# Antibody Fv designs against the DnaJ J domain

The target was the J domain of chaperone protein DnaJ from Zymomonas mobilis subsp. mobilis.

Target sequence: DYYSLLEVERTADDKTIKTSYRRLAMRYHPDRNPGDSDAEERFKAISEAYDCLKDPQKRAAYDRYG

Starting Fv, with each chain numbered sequentially: VH: QVQLQQSGAELVRPGASVTLSCKASGYTFDDLNIHWVKQTPVHGLEWIGTIDPETDKTAYNQKFKGKAILTAGKSSSTAYMELRSLTSEDSAVYYCTGATIGNDYWGQGTLVTVSA VL: DVVMTQTPLSLPVSLGDQASISCRSSQSVVNFMGDNYLHWYLQKPGQSPNLLIYKASIRESGVPDRFSGSGSGTDFTLKISRVEAEDLGVYFCSQGLKNPLTFGGGTKLEIK

Modelled complex:
């Protein structure tokens, strides 16, 4: 799920989610990981999770419906 | 400022092995993936492989599997490449390189000469 | 493997001329975000390669604006608007998208 992808608790506040996203995005960034398809997949997954969880309405919908 | 300092030139005999080093300074070593590149007049620049010094995870160009072995020493901020079973085809300049977002860094190169 | 083909192999110029170097890849070098993972390097005599342009068109810090990169997908061009003596050397393109990472064969920029 999105919380486990971002390595945060389901109850994490916006600041914690943003901090974890920044760390993971830097670690798996394509500029840093040329030619690494596993890093590419991971980067896509954390980006999708953050796009959802950074938006209060999307996060509320995700928490309700999955 | 990141600097990559490579070990000095090597003159070696066919069949031997050699280990080249690449020391990083001015930067946290485990924030860079270290890549190795071979340069010859005939083949130009050829990527050998990469190592993530935080995890010791490696990836290789299939052409160089079995020829090159990449390792890293986190405490010394140094990446290493062992070249095995040397032949004249291994005579080249070898570079280490590291990339951050929006920049990359190259060592000065190490000349390896394989001569009977 | 992604084959990178540079033309010309040698480019003789007079100082002050415009120079243009072509790089063609055998496969698209566009990543999932739409970025072209095509990079340009200059190797001056006796030195290691230095990054000039990354992601097809972005100049590395400190690179003069007489250098420009263009193109997308598989066809790329490096232009130098007014060649200076410090620009002489061998230019390489590279792709950073697919394993193995690959380089073009180089273009030597030299005085006529």
């Amino acid at each position: 799920d999105y919380y486990s992808l971002l390595e945060v608790e389901r109850t994490a506040d916006d600041k914690t989610i943003k901090t974890s996203y920044r760390r993971l995005a830097m670690r798996y960034h394509p500029d840093r990981n040329p030619g690494d398809s596993d890093a590419e997949e991971r980067f896509k997954a954390i980006s999708e999770a953050y796009d959802c969880l950074k938006d209060p309405q999307k996060r509320a919908a995700y928490d309700r419906y999955g | 400022q990141v600097q990559l300092q490579q070990s000095g030139a090597e003159l070696v005999r066919p069949g031997a092995s050699v280990t080249l080093s690449c020391k990083a300074s001015g930067y946290t070593f485990d924030d860079l993936n270290i890549h190795w590149v071979k340069q010859t007049p005939v083949h130009g620049l050829e990527w050998i492989g990469t190592i993530d010094p935080e995890t010791d995870k490696t990836a290789y160009n299939q052409k160089f599997k079995g020829k090159a072995i990449l390792t890293a020493g986190k405490s010394s901020s140094t990446a290493y490449m062992e070249l095995r079973s040397l032949t004249s085809e291994d005579s080249a300049v070898y570079y280490c390189t590291g990339a951050t977002i929006g920049n990359d860094y190259w060592g000065q190169g190490t000349l390896v000469t394989v001569s009977a | 493997d992604v084959v990178m083909t540079q033309t010309p192999l040698s480019l003789p110029v007079s100082l002050g001329d415009q120079a243009s170097i072509s790089c063609r890849s055998s496969q698209s070098v566009v990543n999932f975000m739409g970025d072209n993972y095509l990079h340009w390097y200059l190797q001056k005599p006796g030195q290691s390669p230095n990054l000039l342009i990354y992601k097809a068109s972005i100049r590395e810090s400190g690179v003069p604006d007489r250098f420009s990169g263009s193109g997308s997908g598989t066809d790329f061009t490096l232009k130098i608007s007014r060649v200076e003596a410090e620009d002489l050397g061998v230019y390489f393109c590279s792709q950073g998208l697919k394993n193995p990472l690959t380089f073009g064969g180089g273009t030597k920029l030299e005085i006529k």

All structures and binding outcomes here were computed, not measured.

Candidate 1 combined heavy A99R + light F32Q. Heavy Ala99 had grazed target Asp31 and Arg32, while light Phe32 had packed against target Pro30, Glu40, Phe43 and Lys44. The variant showed reduced predicted binding and had no reliable pose. Either a crowded arginine or the missing aromatic ring could have been responsible.

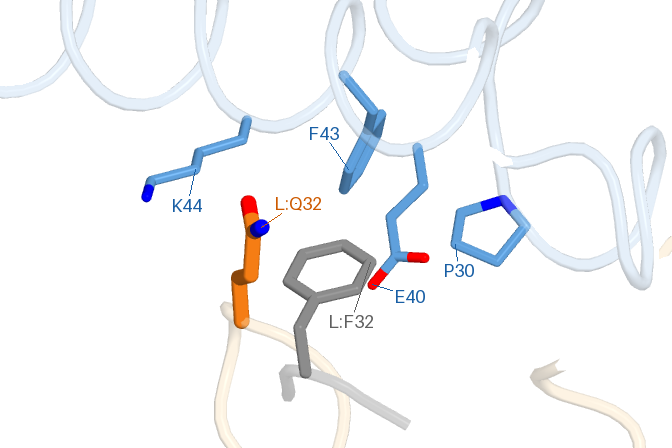
Light F32Q beside target Pro30, Glu40, Phe43 and Lys44, with the old side chain gray, the new one orange and target residues blue. Here and below, any dashes link polar atoms that lie close in one sampled model; a bond that most other predictions lack is treated as absent in the text.

Candidate 2 combined heavy N33E + light L97F. Heavy Asn33 had hydrogen-bonded to target Asn33 and the Arg32 backbone, and light Leu97 had brushed target Gly35. With both applied, contact with the target was expected to weaken. The complex could not be modelled confidently. Charge at a neutral hydrogen-bonding site or bulk beside Gly35 may have interfered.

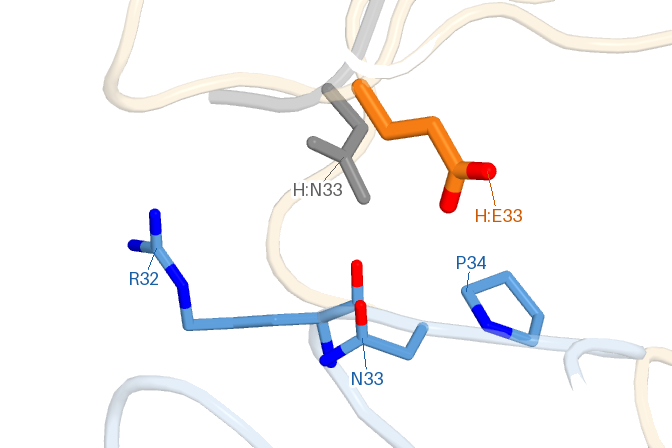
Heavy N33E with target Arg32, Asn33 and Pro34.

Candidate 3, light L101A, shortened a leucine that lay against target Pro34. It was predicted to bind more weakly than the parent, still the starting design. No dependable pose emerged, but alanine was probably too short to cover the proline ring.

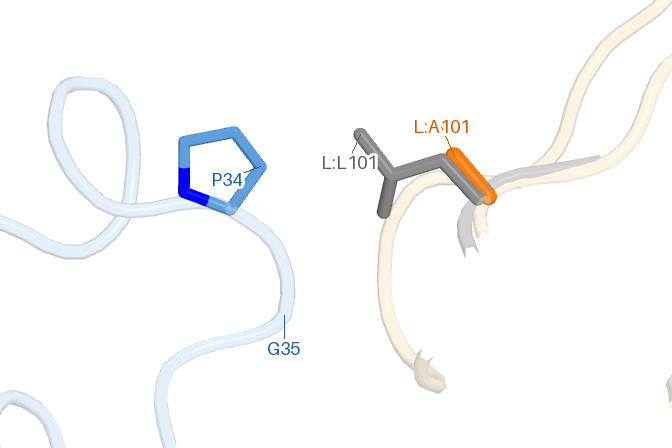
Light L101A, laid onto the earlier design's pose, with target Pro34 and Gly35.

Candidate 4, light N99H, replaced a CDR-L3 asparagine that had only skimmed target Gly35. With this change, the Fv bound more tightly in the model and became the parent. His99 hydrogen-bonded to the backbone of target Pro34 and Gly35 and packed against Gly35 and Asp36. Its ring apparently offered both polar atoms and a flat surface to this exposed loop.

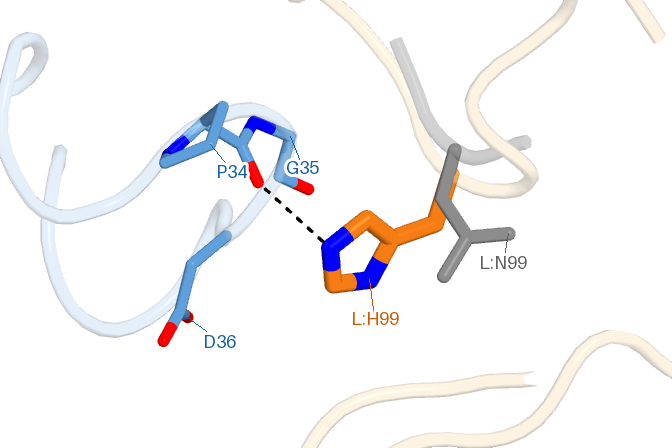
Light N99H with target Pro34, Gly35 and Asp36.

Candidate 5, light G96A, added a methyl group where the backbone hydrogen-bonded to that of target Gly35. The variant showed improved predicted binding and was carried forward. That bond survived and heavy Ala99 gained packing on target Pro34, although light Tyr37 lost its bond to the target Asp31 backbone. Alanine may have steadied CDR-L3, since it added no contact itself.

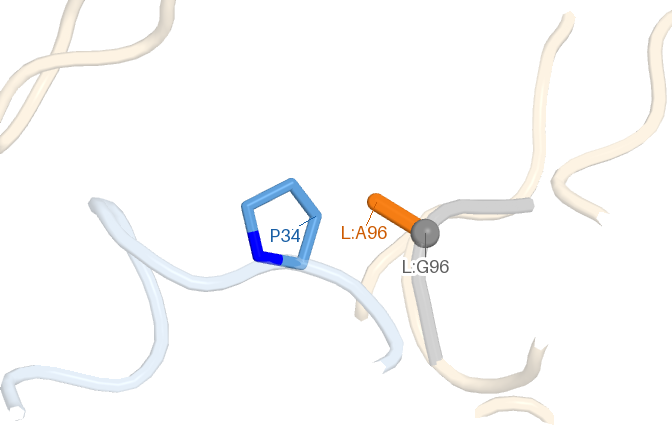
Light G96A with target Pro34.

Candidate 6, heavy T100V, altered a CDR-H3 threonine in marginal contact with target Asp31 and Arg32. Binding was expected to persist about unchanged, so the parent stayed. Valine remained peripheral. Heavy Asn33 and light Tyr37 regained bonds to the target backbone, while heavy Ile101 left target Met26 and His29 and heavy Gly102 lost its bond to target Asp31. These shifts may have cancelled out.

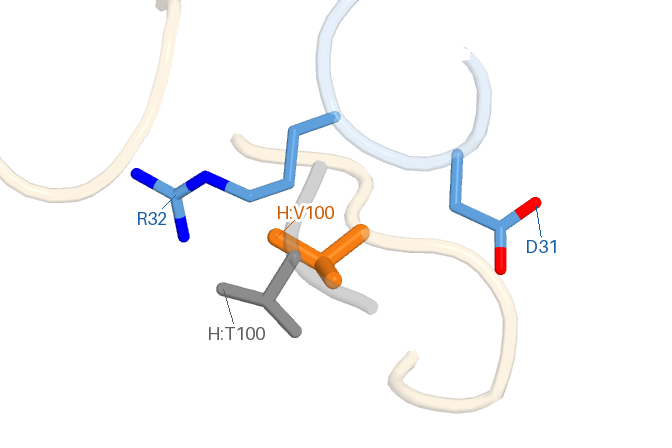
Heavy T100V with target Asp31 and Arg32.

Candidate 7 combined light N31L + Y37F. Light Asn31 had lightly touched target Pro30, while light Tyr37 had packed on target Pro30 and Asp31 and hydrogen-bonded to the latter. This Fv was predicted to bind far more weakly than the parent and had no trustworthy pose. Losing the hydroxyl beside the aspartate was a plausible cause, though neither change was tested alone.

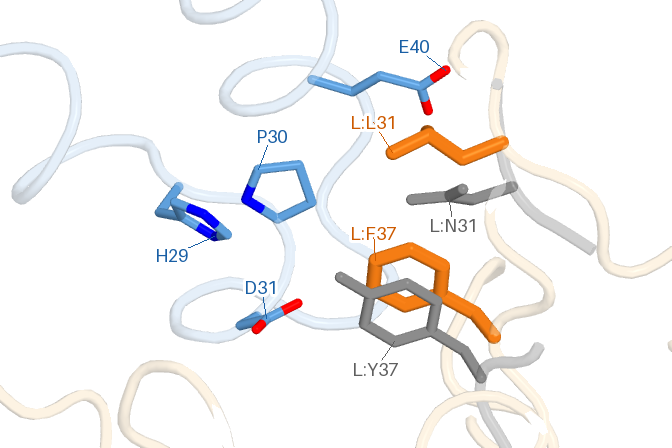
Light N31L + Y37F with target His29, Pro30, Asp31 and Glu40.

Candidate 8 combined heavy G102D + light F32S. The heavy Gly102 backbone had bonded to target Asp31, and light Phe32 had covered the patch around target Pro30 and Phe43. With these changes, modelled binding was much looser and the pose uncertain. Aspartate could have repelled target Asp31, and serine could have left the patch bare, but the effects were inseparable.

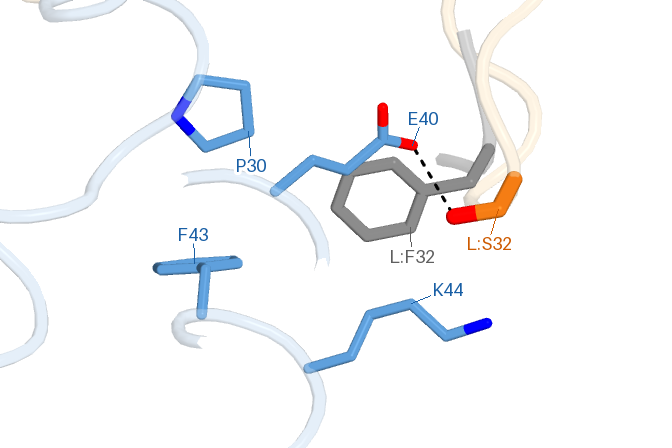
Light F32S with target Pro30, Glu40, Phe43 and Lys44.

Candidate 9 combined heavy T100V + light F32L, changing the threonine at the edge of target Asp31 and Arg32 and the ring against target Pro30 and Phe43. The variant showed greatly reduced predicted binding, with no reliable pose. T100V alone had been neutral on this parent, so suspicion fell on F32L. A hydrophobic side chain seemingly was not enough without the broad ring.

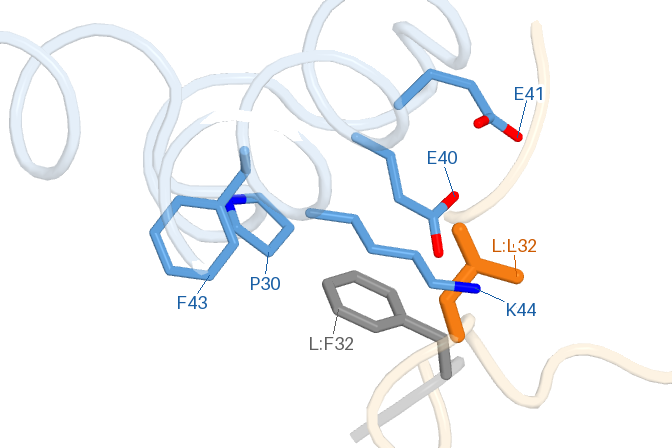
Light F32L with target Pro30, Glu40, Glu41, Phe43 and Lys44.

Candidate 10, light F32E, changed only the phenylalanine lying against target Pro30, Glu40, Phe43 and Lys44. Contact with the target was expected to weaken sharply, and the Fv could not be placed confidently. Glutamate might have clashed in charge with target Glu40, but the lost ring better fitted all four replacements tried here.

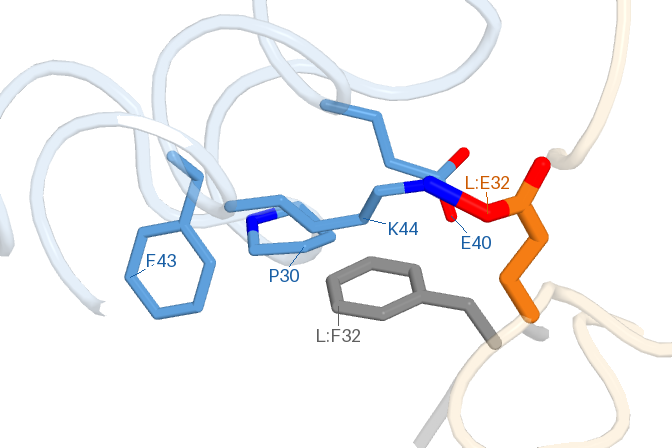
Light F32E with target Pro30, Glu40, Phe43 and Lys44.

Candidate 11, light Y54F, removed the hydroxyl from a framework tyrosine that had scarcely reached target Asp31. It was predicted to bind more strongly than the parent and replaced it. Phe54 packed against Asp31, perhaps because the ring could now sit closer. Heavy Ile101 lost its own packing on that residue, and heavy Asp52 lost a salt bridge to target Arg27.

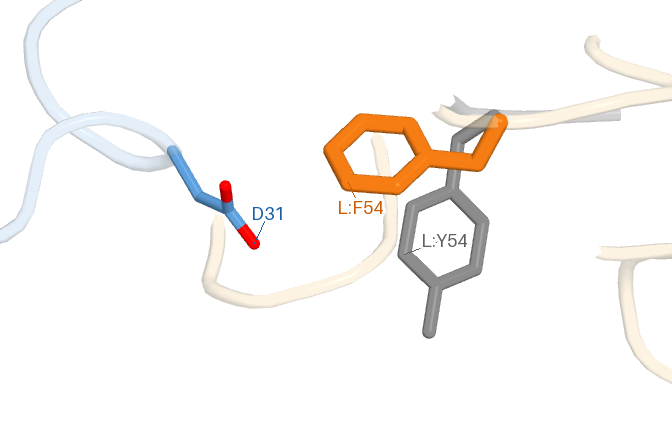
Light Y54F with target Asp31.

Candidate 12 applied heavy T100V to the new parent, where the threonine still grazed target Asp31 and Arg32. This time the Fv bound much more loosely in the model. Valine brushed only Arg32. Light Phe54 and heavy Gly102 lost their contacts with target Asp31, and heavy Ile101 left target Met26. Ile101 regained Asp31, and heavy Asn33 bonded to the target Arg32 backbone. The change may have undone the benefit of Phe54, which the parent of candidate 6 had lacked.

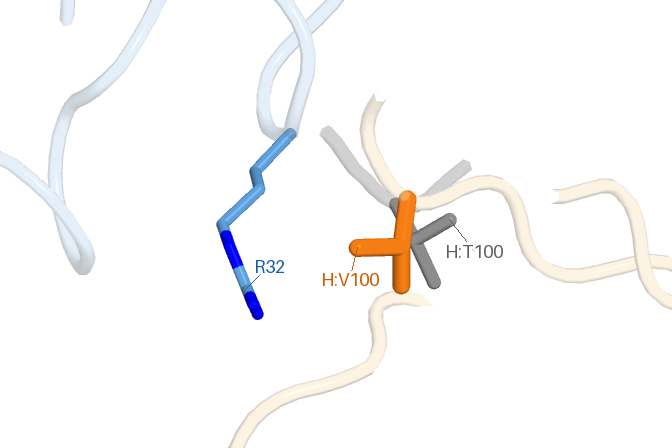
Heavy T100V with target Arg32.

Candidate 13 combined heavy N33T + light E60I. Heavy Asn33 had hydrogen-bonded to target Asn33, while light Glu60 had made no lasting target contact. The variant showed improved predicted binding, and both changes were kept. Thr33 hydrogen-bonded to the side chain and backbone of target Arg32. That arginine also gained a backbone bond from heavy Asp30, a salt bridge with heavy Asp52 and packing from heavy Ala99, while losing heavy Ile101. Light Ile60 stayed clear of the target, so threonine making room for the arginine was the likelier, though unisolated, cause.

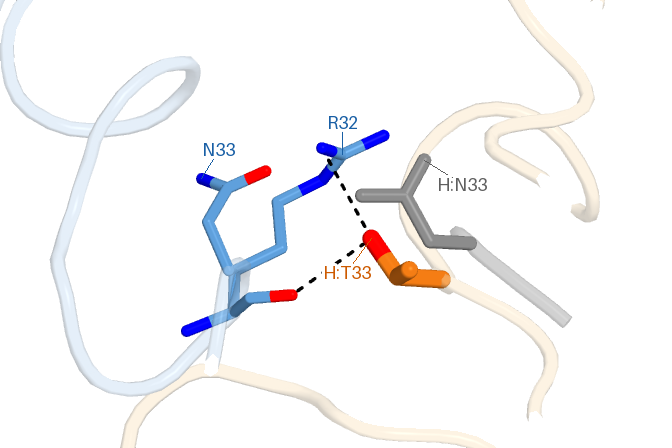
Heavy N33T with target Arg32 and Asn33.

Candidate 14, heavy I101L, reshaped the side chain resting on target Met26 and His29. Binding was expected to stay about level, and the parent was retained. Leucine kept both contacts and added target Asp31. Heavy Thr33 gained packing on target Arg32, but light His99 lost its bond to the target Gly35 backbone. Either branched hydrophobe seemed to suit the site.

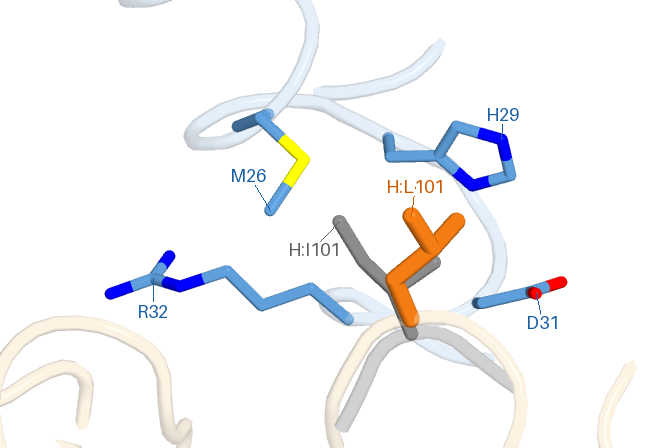
Heavy I101L with target Met26, His29, Asp31 and Arg32.

Candidate 15, light M33I, replaced a methionine packed against target Phe43. It was predicted to bind about as strongly as the parent and was not kept. The shorter isoleucine only grazed Phe43, while heavy Glu54 gained a salt bridge to target Arg27. The methionine contact may have been minor, or its loss offset.

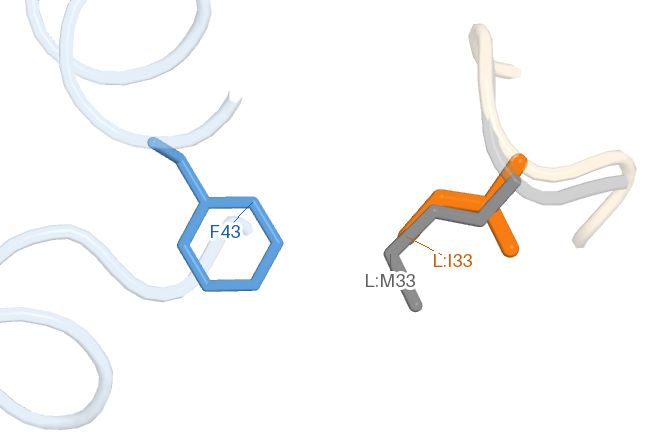
Light M33I with target Phe43.

Candidate 16 combined heavy D30W + D31V, at two positions whose backbones hydrogen-bonded to target Arg32. With these changes, the modelled Fv bound about as before, and the parent stood. Both bonds persisted, presumably because they did not depend on the side chains.

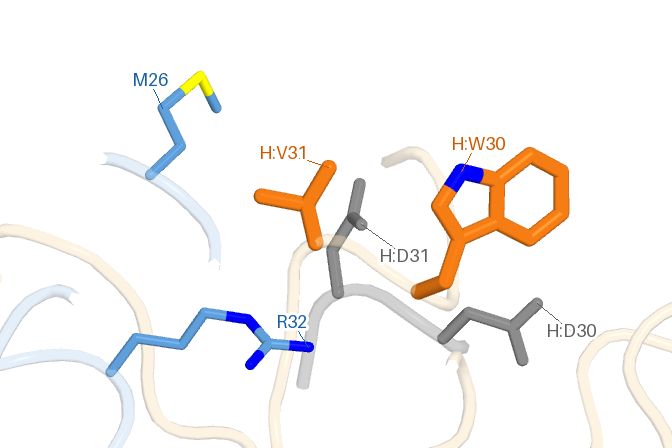
Heavy D30W + D31V with target Met26 and Arg32.

The best design was candidate 13, carrying heavy N33T and light Y54F + E60I + G96A + N99H. Its predicted binding was far better than that of the starting Fv, with moderate confidence in the interface.

Final sequence: VH: QVQLQQSGAELVRPGASVTLSCKASGYTFDDLTIHWVKQTPVHGLEWIGTIDPETDKTAYNQKFKGKAILTAGKSSSTAYMELRSLTSEDSAVYYCTGATIGNDYWGQGTLVTVSA VL: DVVMTQTPLSLPVSLGDQASISCRSSQSVVNFMGDNYLHWYLQKPGQSPNLLIFKASIRISGVPDRFSGSGSGTDFTLKISRVEAEDLGVYFCSQALKHPLTFGGGTKLEIK

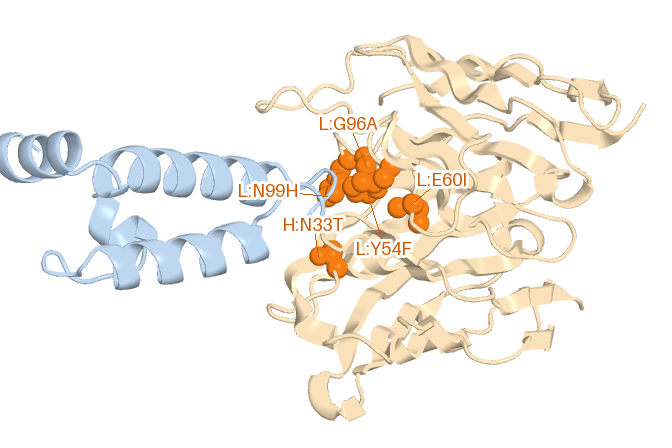
The whole final complex, with the target pale blue, the Fv pale orange and side chains that differ from the start as orange spheres.

The predictions favored a binder that enclosed the target loop from His29 to Asp36. Target Asp31 was held by the light Tyr37 hydroxyl, the light Lys55 charge, the light Phe54 ring and the heavy Gly102 backbone. Target Arg32 suited a small polar residue at heavy 33, an acid at heavy 52 and backbone bonds from heavy 30 and 31. Target Pro34 to Asp36 favored leucine at light 101, alanine at light 96 and histidine at light 99, with heavy His35 covering Pro34 and heavy Lys57 pairing with Asp36 and Asp38. The patch of target Pro30, Glu40, Phe43 and Lys44 favored an aromatic ring at light 32, while target Met26 and His29 accepted isoleucine or leucine at heavy 101.

The predictions argued against non-aromatic residues at light 32, shortening light Leu101, and valine at heavy 100 alongside light Phe54. Removing the light Tyr37 hydroxyl or adding charge at heavy 33, 99 or 102 also looked risky, although each was tested only in combination.